The target was a Roadblock/LAMTOR2 domain-containing protein from Methanosarcinales.

Target sequence: MANIQDSLSEILKELKNTGDIEASVISSNQGLVMVSDVPENVPEARLGAYTATIMGSAKTVMEEIQKNPPNMLIIRSPDAITIIMEAGKLAILSSLFRDEMNIGLVIVEMEKACRKISKILE

Starting antibody Fv, numbered sequentially along each chain: VH: EVQLVESGGGLVQPGGSLRLSCAASGYTYKRVYDHWVRQAPGKGLEWIGGINPKDGFTIFSPKFKGRFTISADTSKNTAYLQMNSLRAEDTAVYYCARVDPVLFKEYWGQGTLVTVSS VL: DIQMTQSPSSLSASVGDRVTITCRASSSVFRYNVHWYQQKPGKAPKLLIYSVDYLQSGVPSRFSGSRSGTDFTLTISSLQPEDFATYYCQQAFGPYTFGQGTKVEIK

Every structure and binding outcome below came from computational prediction, with nothing measured at the bench.

The first variant combined two heavy-chain mutations, Y to D at position 33 and D to G at position 55, and computed binding went down sharply. Heavy-chain Y33, in CDR-H1, had rested against target L32 and hydrogen-bonded to the backbone of target V33. Heavy-chain D55, in CDR-H2, had hydrogen-bonded to the backbone of target A45. The variant could not be placed reliably on the target, so its contacts were unknown. Aspartate is a poor substitute for a ring beside a leucine, and glycine has no side chain to bond with, so either change could have been responsible. The starting design remained the baseline.

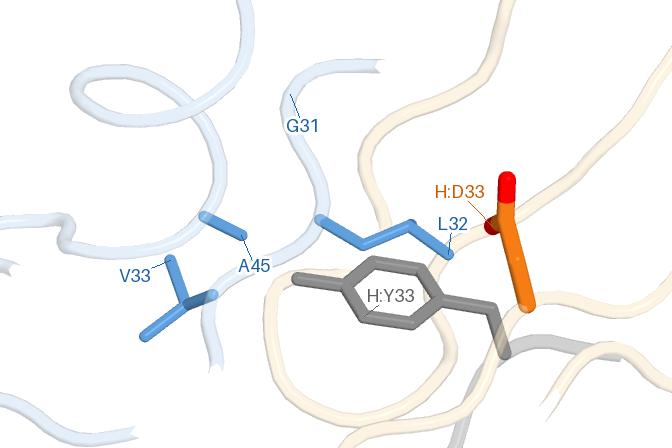
Heavy-chain Y to D at position 33 near target L32 and V33, with the old side chain in gray, the new one in orange and target residues in blue. In every panel, a dashed line is a polar contact in that particular model; some don't hold up in repeat predictions, and the text doesn't count them.

With only D to E at heavy-chain position 55, predicted binding was stronger. Where aspartate had bonded to the backbone of target A45, glutamate bonded to the backbone of both E44 and A45 and lay against the target's P43 to A45 stretch, where a loop runs into a helix. Backbone NH groups at the start of a helix are good partners for a carboxylate, and the extra methylene probably improved its reach enough to offset the nearby negative charge of target E44. Elsewhere, heavy-chain V99 gained contact with target L32, and light-chain R31 left target P69. This variant became the baseline.

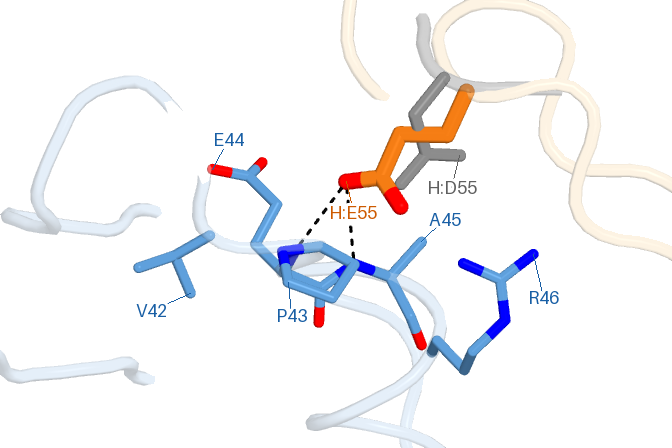
Heavy-chain D to E at position 55, beside target P43, E44 and A45.

Changing Y to F at light-chain position 32, in CDR-L1, left computed binding about the same. The tyrosine had leaned on target N29, whereas the phenylalanine lay against target K59, and neighboring light-chain F30 picked up target T53. The hydroxyl seemed dispensable, and the ring apparently had more than one acceptable resting place. The baseline kept its tyrosine.

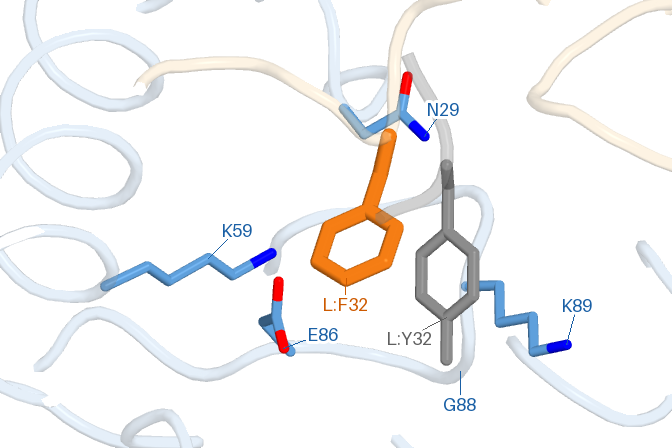
Light-chain Y to F at position 32, with target N29, K59 and K89.

The calculation disfavored F to L at heavy-chain position 57. This CDR-H2 phenylalanine had covered A45, R46 and A49 on a target helix. Leucine still touched A45 and R46 but fell short of A49, and heavy-chain V99 lost its contact with target L32. Alanines leave a shallow surface on a helix, which a broad ring probably covered better than a smaller, branched side chain. F57 was retained.

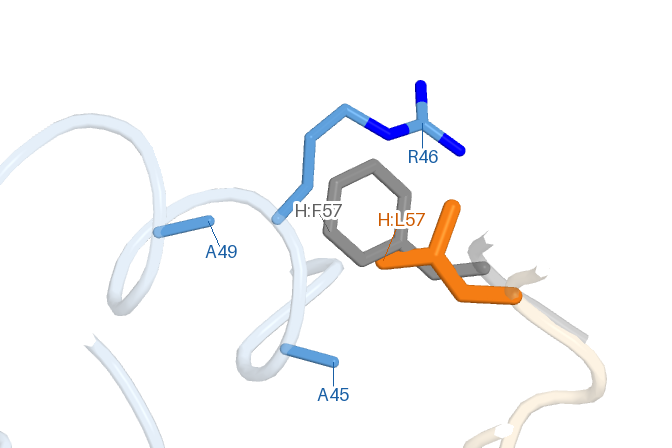
Heavy-chain F to L at position 57, facing target A45, R46 and A49.

Next came F to I at heavy-chain position 104 together with Y to R at light-chain position 50, and predicted binding was much weaker. Heavy-chain F104, in CDR-H3, had sat against the hydrophobic target residues M34 and L90, while isoleucine only grazed L90 and L121. At the light-chain framework position, tyrosine had brushed target L90, and arginine merely brushed target Q30. Light-chain Y54 also lost target K89, although heavy-chain V102 gained target Q5. Thinner coverage of the hydrophobic patch was a plausible cause, as was a new charge beside it, but the two could not be separated. Neither mutation was kept.

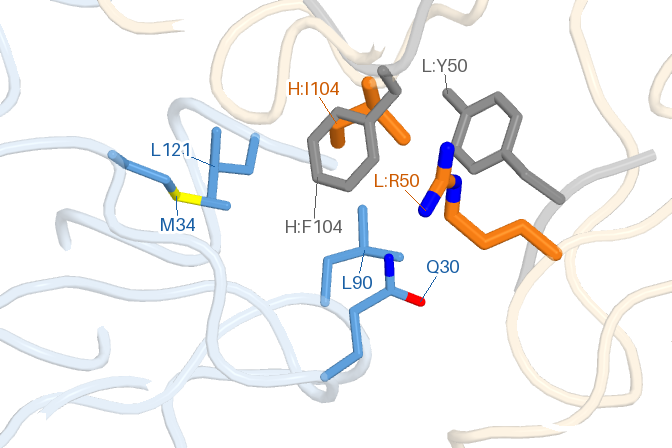
Heavy-chain F to I at position 104 and light-chain Y to R at position 50, with target Q30, M34, L90 and L121.

Pairing P to Y at heavy-chain position 101 with Y to Q at light-chain position 96 also sent computed binding far down. In the baseline, heavy-chain P101 of CDR-H3 had nestled against target L32, and light-chain Y96 of CDR-L3 had hydrogen-bonded to target Q30. No trustworthy complex emerged for the variant. A bulky ring in place of proline might have crowded the interface, and the shorter glutamine might have missed Q30, but this pair alone could not show which mattered. Both were dropped.

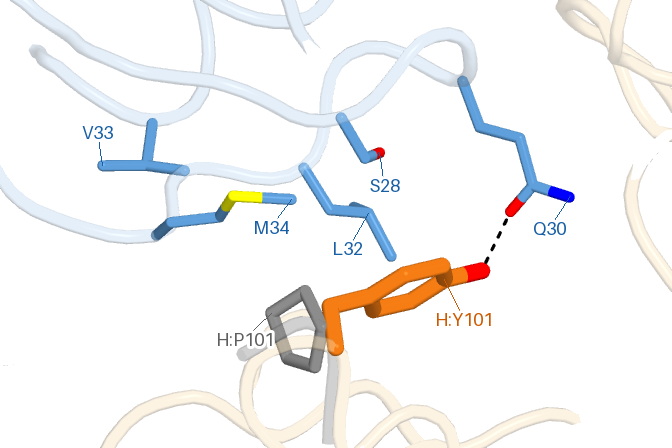
Heavy-chain P to Y at position 101, near target Q30, L32 and M34.

A single mutation, P to L at heavy-chain position 101, was strongly disfavored by the calculation. Again the binding arrangement was too uncertain to read contacts from. Leucine should be chemically comfortable beside target L32, so hydrophobicity alone was evidently insufficient. Proline's compact ring, or its restraint on the CDR-H3 backbone, was probably what counted, which would fit the tyrosine variant too. P101 stayed.

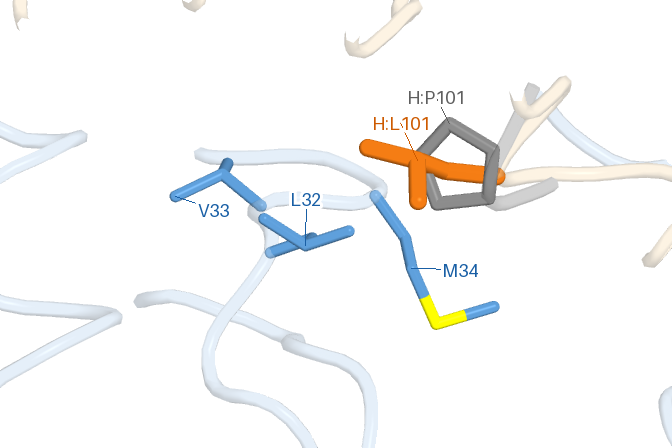
Heavy-chain P to L at position 101, next to target L32, V33 and M34.

Predicted binding was essentially unchanged by F to W at heavy-chain position 104. Tryptophan held on to target L90 and traded target M34 for target S28, while light-chain S51 gained a hydrogen bond to target N29. The site thus seemed to accept a larger aromatic ring without rewarding it. The result also suggested that losing M34 contact did not by itself explain the earlier isoleucine-containing variant. The baseline kept phenylalanine.

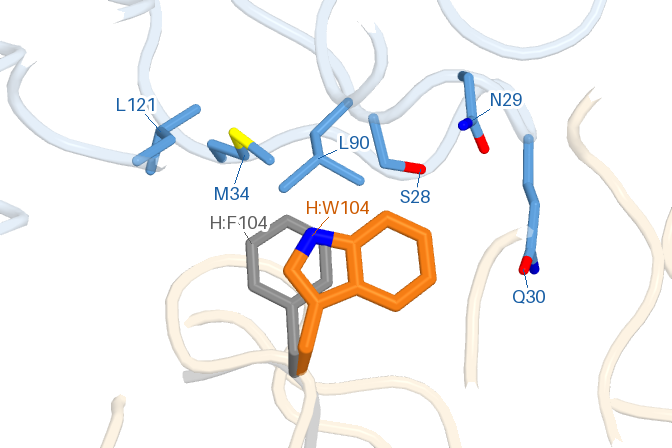
Heavy-chain F to W at position 104, with target S28, M34 and L90.

For H to D at light-chain position 35, in CDR-L1, the calculation showed no real preference. Aspartate hydrogen-bonded to target Q30, as histidine had, which is reasonable for an amide that can both donate and accept. Light-chain N33 lost its bond to the backbone of target N29, and light-chain Y96 lost its bond to Q30. The contacts did not reveal why those losses cost so little. The mutation was not adopted.

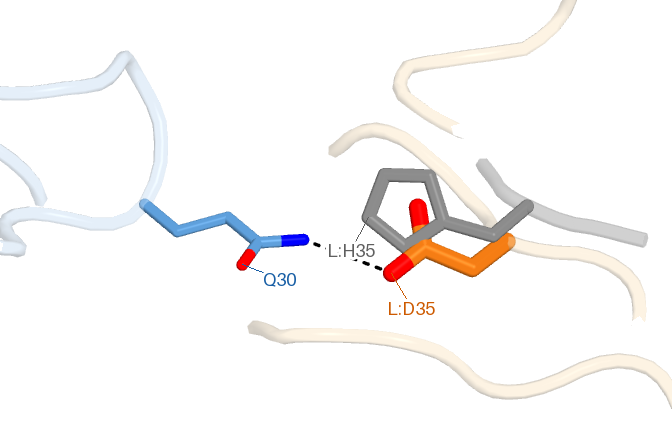
Light-chain H to D at position 35, beside target Q30.

When E was changed to I at heavy-chain position 55, computed binding fell steeply. The glutamate's bonds to the backbone of target E44 and A45 were beyond an all-hydrocarbon side chain, and the variant had no dependable docked structure. Isoleucine removed the like-charge pairing with E44, yet any relief was apparently outweighed. Taken with the aspartate and glycine variants, this pointed to a need for a hydrogen-bond acceptor with enough reach. E55 remained in the baseline.

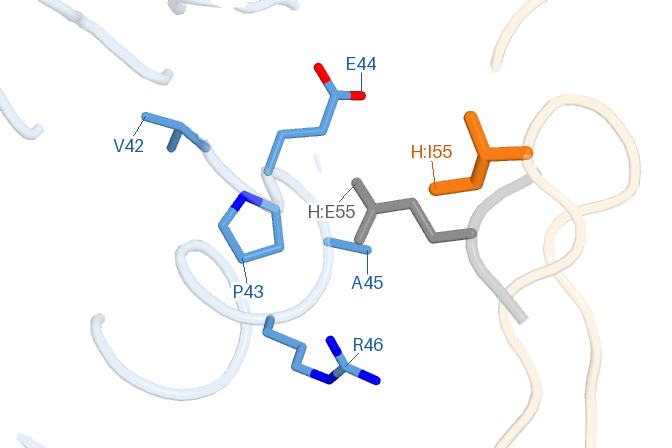
Heavy-chain E to I at position 55, with target P43, E44 and A45.

Also in CDR-H2, N to Y at heavy-chain position 52 made predicted binding stronger. Asparagine had only touched target A45. Tyrosine lay against both E44 and A45 and added a hydrogen bond to E44, so it likely helped by supplying a flat surface and a polar group in one side chain. That seemed to outweigh heavy-chain E55 losing its packing against A45 and heavy-chain V99 losing target L32. The new baseline carried both Y52 and E55.

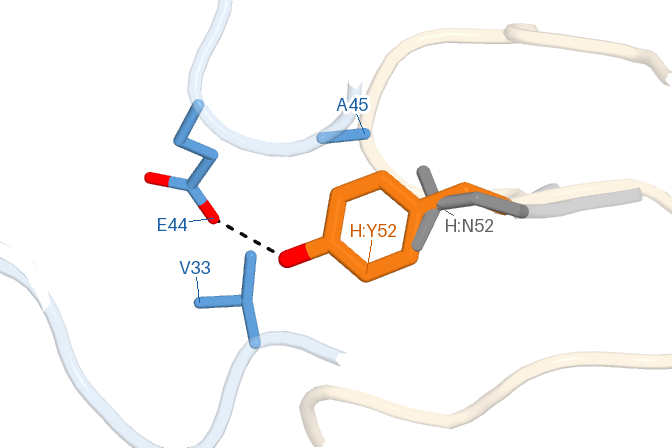
Heavy-chain N to Y at position 52, near target V33, E44 and A45.

Two light-chain mutations in CDR-L1, V to L at position 29 and H to W at position 35, together left computed binding roughly level. Valine had touched target S57 and used its own backbone to hydrogen-bond to target T60. Leucine preserved that bond and lay against target T60 and E64 instead. Tryptophan replaced histidine's hydrogen bond to target Q30 with simple packing, while light-chain N33 stopped packing there. Light-chain R31 gained target K59 and E63, and heavy-chain V102 gained target Q5. The gains and losses may have canceled, and the baseline did not change.

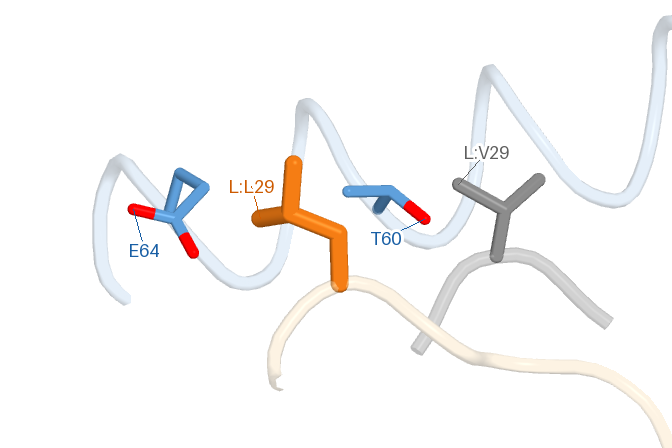
Light-chain V to L at position 29 with target T60 and E64, the old binder overlaid on the new pose.

The calculation was similarly indifferent to V to P at light-chain position 29. Proline rested on target T60, giving up valine's contact with target S57 and its backbone hydrogen bond to T60. Since even this restrictive residue was tolerated, that bond probably contributed little. Valine was kept.

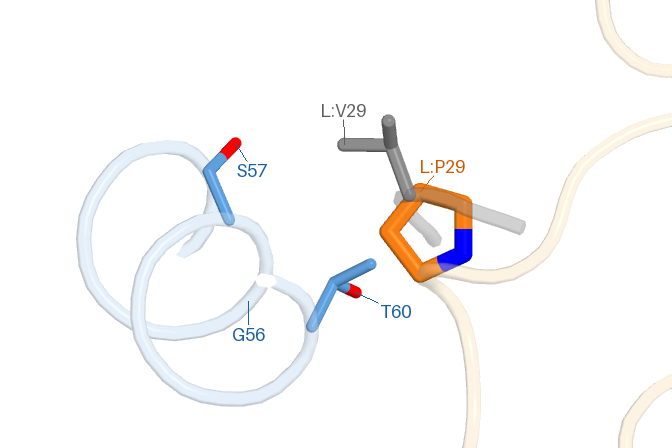
Light-chain V to P at position 29, with target G56, S57 and T60.

Y to R at heavy-chain position 52 gave far weaker predicted binding. The tyrosine had covered target E44 and A45 and bonded to E44, but the arginine variant yielded no credible pose. A salt bridge to E44 might have looked attractive, yet heavy-chain R31 and K54 had been paired with that glutamate in the starting design, and target R46 lay close by. Another long cation may have overcrowded a spot that accepted neutral asparagine and preferred tyrosine. Y52 stayed in place.

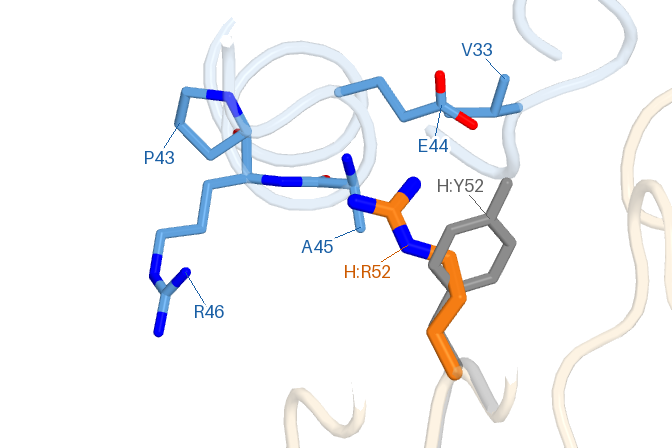
Heavy-chain Y to R at position 52 with target E44, A45 and R46, the variant overlaid on the earlier design's pose.

With Y to R at both light-chain positions 32 and 96, computed binding went up. Light-chain Y32, which in this baseline lay against target K59, gave way to an arginine resting on target K89 despite their like charges. Light-chain R96 only skimmed target Q30 and L32, where tyrosine had hydrogen-bonded to Q30. Neither arginine's own contacts explained the improvement. The gains appeared elsewhere in CDR-L1: light-chain S28 bonded to target K59, light-chain F30 reached target I92, and light-chain R31 bonded to target N29. The loop may have settled into a better position, though neither mutation could be credited individually. Both were carried forward.

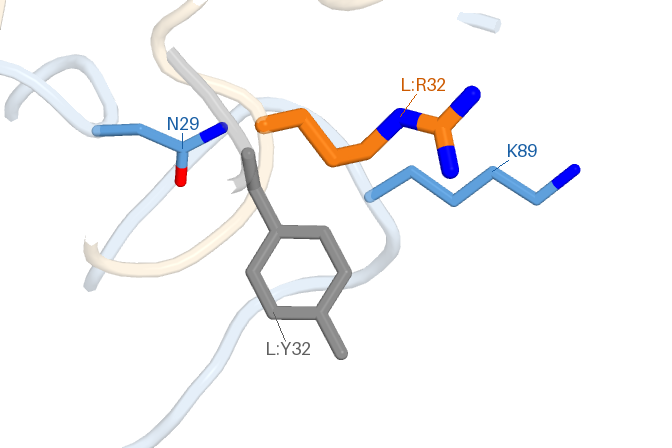
Light-chain Y to R at position 32 with target N29 and K89, the old binder overlaid on the new pose.

That variant was the best overall, combining heavy-chain Y52 and E55 with light-chain R32 and R96. Its interface was modeled with confidence, and its predicted binding was much stronger than that of the starting design.

Final sequence: VH: EVQLVESGGGLVQPGGSLRLSCAASGYTYKRVYDHWVRQAPGKGLEWIGGIYPKEGFTIFSPKFKGRFTISADTSKNTAYLQMNSLRAEDTAVYYCARVDPVLFKEYWGQGTLVTVSS VL: DIQMTQSPSSLSASVGDRVTITCRASSSVFRRNVHWYQQKPGKAPKLLIYSVDYLQSGVPSRFSGSRSGTDFTLTISSLQPEDFATYYCQQAFGPRTFGQGTKVEIK

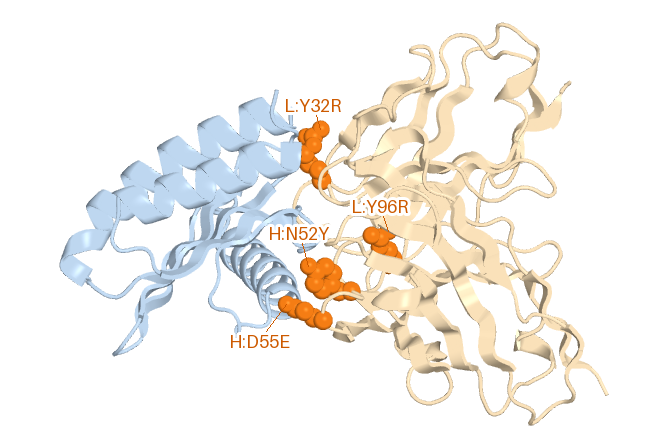
The whole final complex, with the target in pale blue, the binder in pale orange and side chains that differ from the start as orange spheres.

For this target, the predictions favored a close fit around target E44 and the helix it begins. That meant a long carboxylate at heavy-chain 55 to reach the backbone, tyrosine at heavy-chain 52 to pack and hydrogen-bond, and a broad ring at heavy-chain 57, with heavy-chain R31 and K54 supplying the salt bridges. Over target L32, M34 and L90, they favored proline at heavy-chain 101 and an aromatic residue at 104, supported by heavy-chain Y33 and V102.

On the light chain, the best model had N33 bonded to the backbone of target N29 and Q30, R31 paired with target E86, Y54 against target K89 and L90, and F30 and F93 covering the target helix from A52 to G56. None of those was mutated, so their importance was inferred from contacts alone. Light-chain positions 29, 32 and 35 tolerated varied side chains, and the arginines at 32 and 96 were favored only as a tested pair.

The calculations argued against larger residues at heavy-chain 101, a hydrophobic one at 55, a smaller one at 57 and arginine at 52. They also disfavored heavy-chain D33 with G55, and heavy-chain I104 with light-chain R50. Shape and hydrogen-bond reach appeared to guide predicted binding better than simple charge matching did.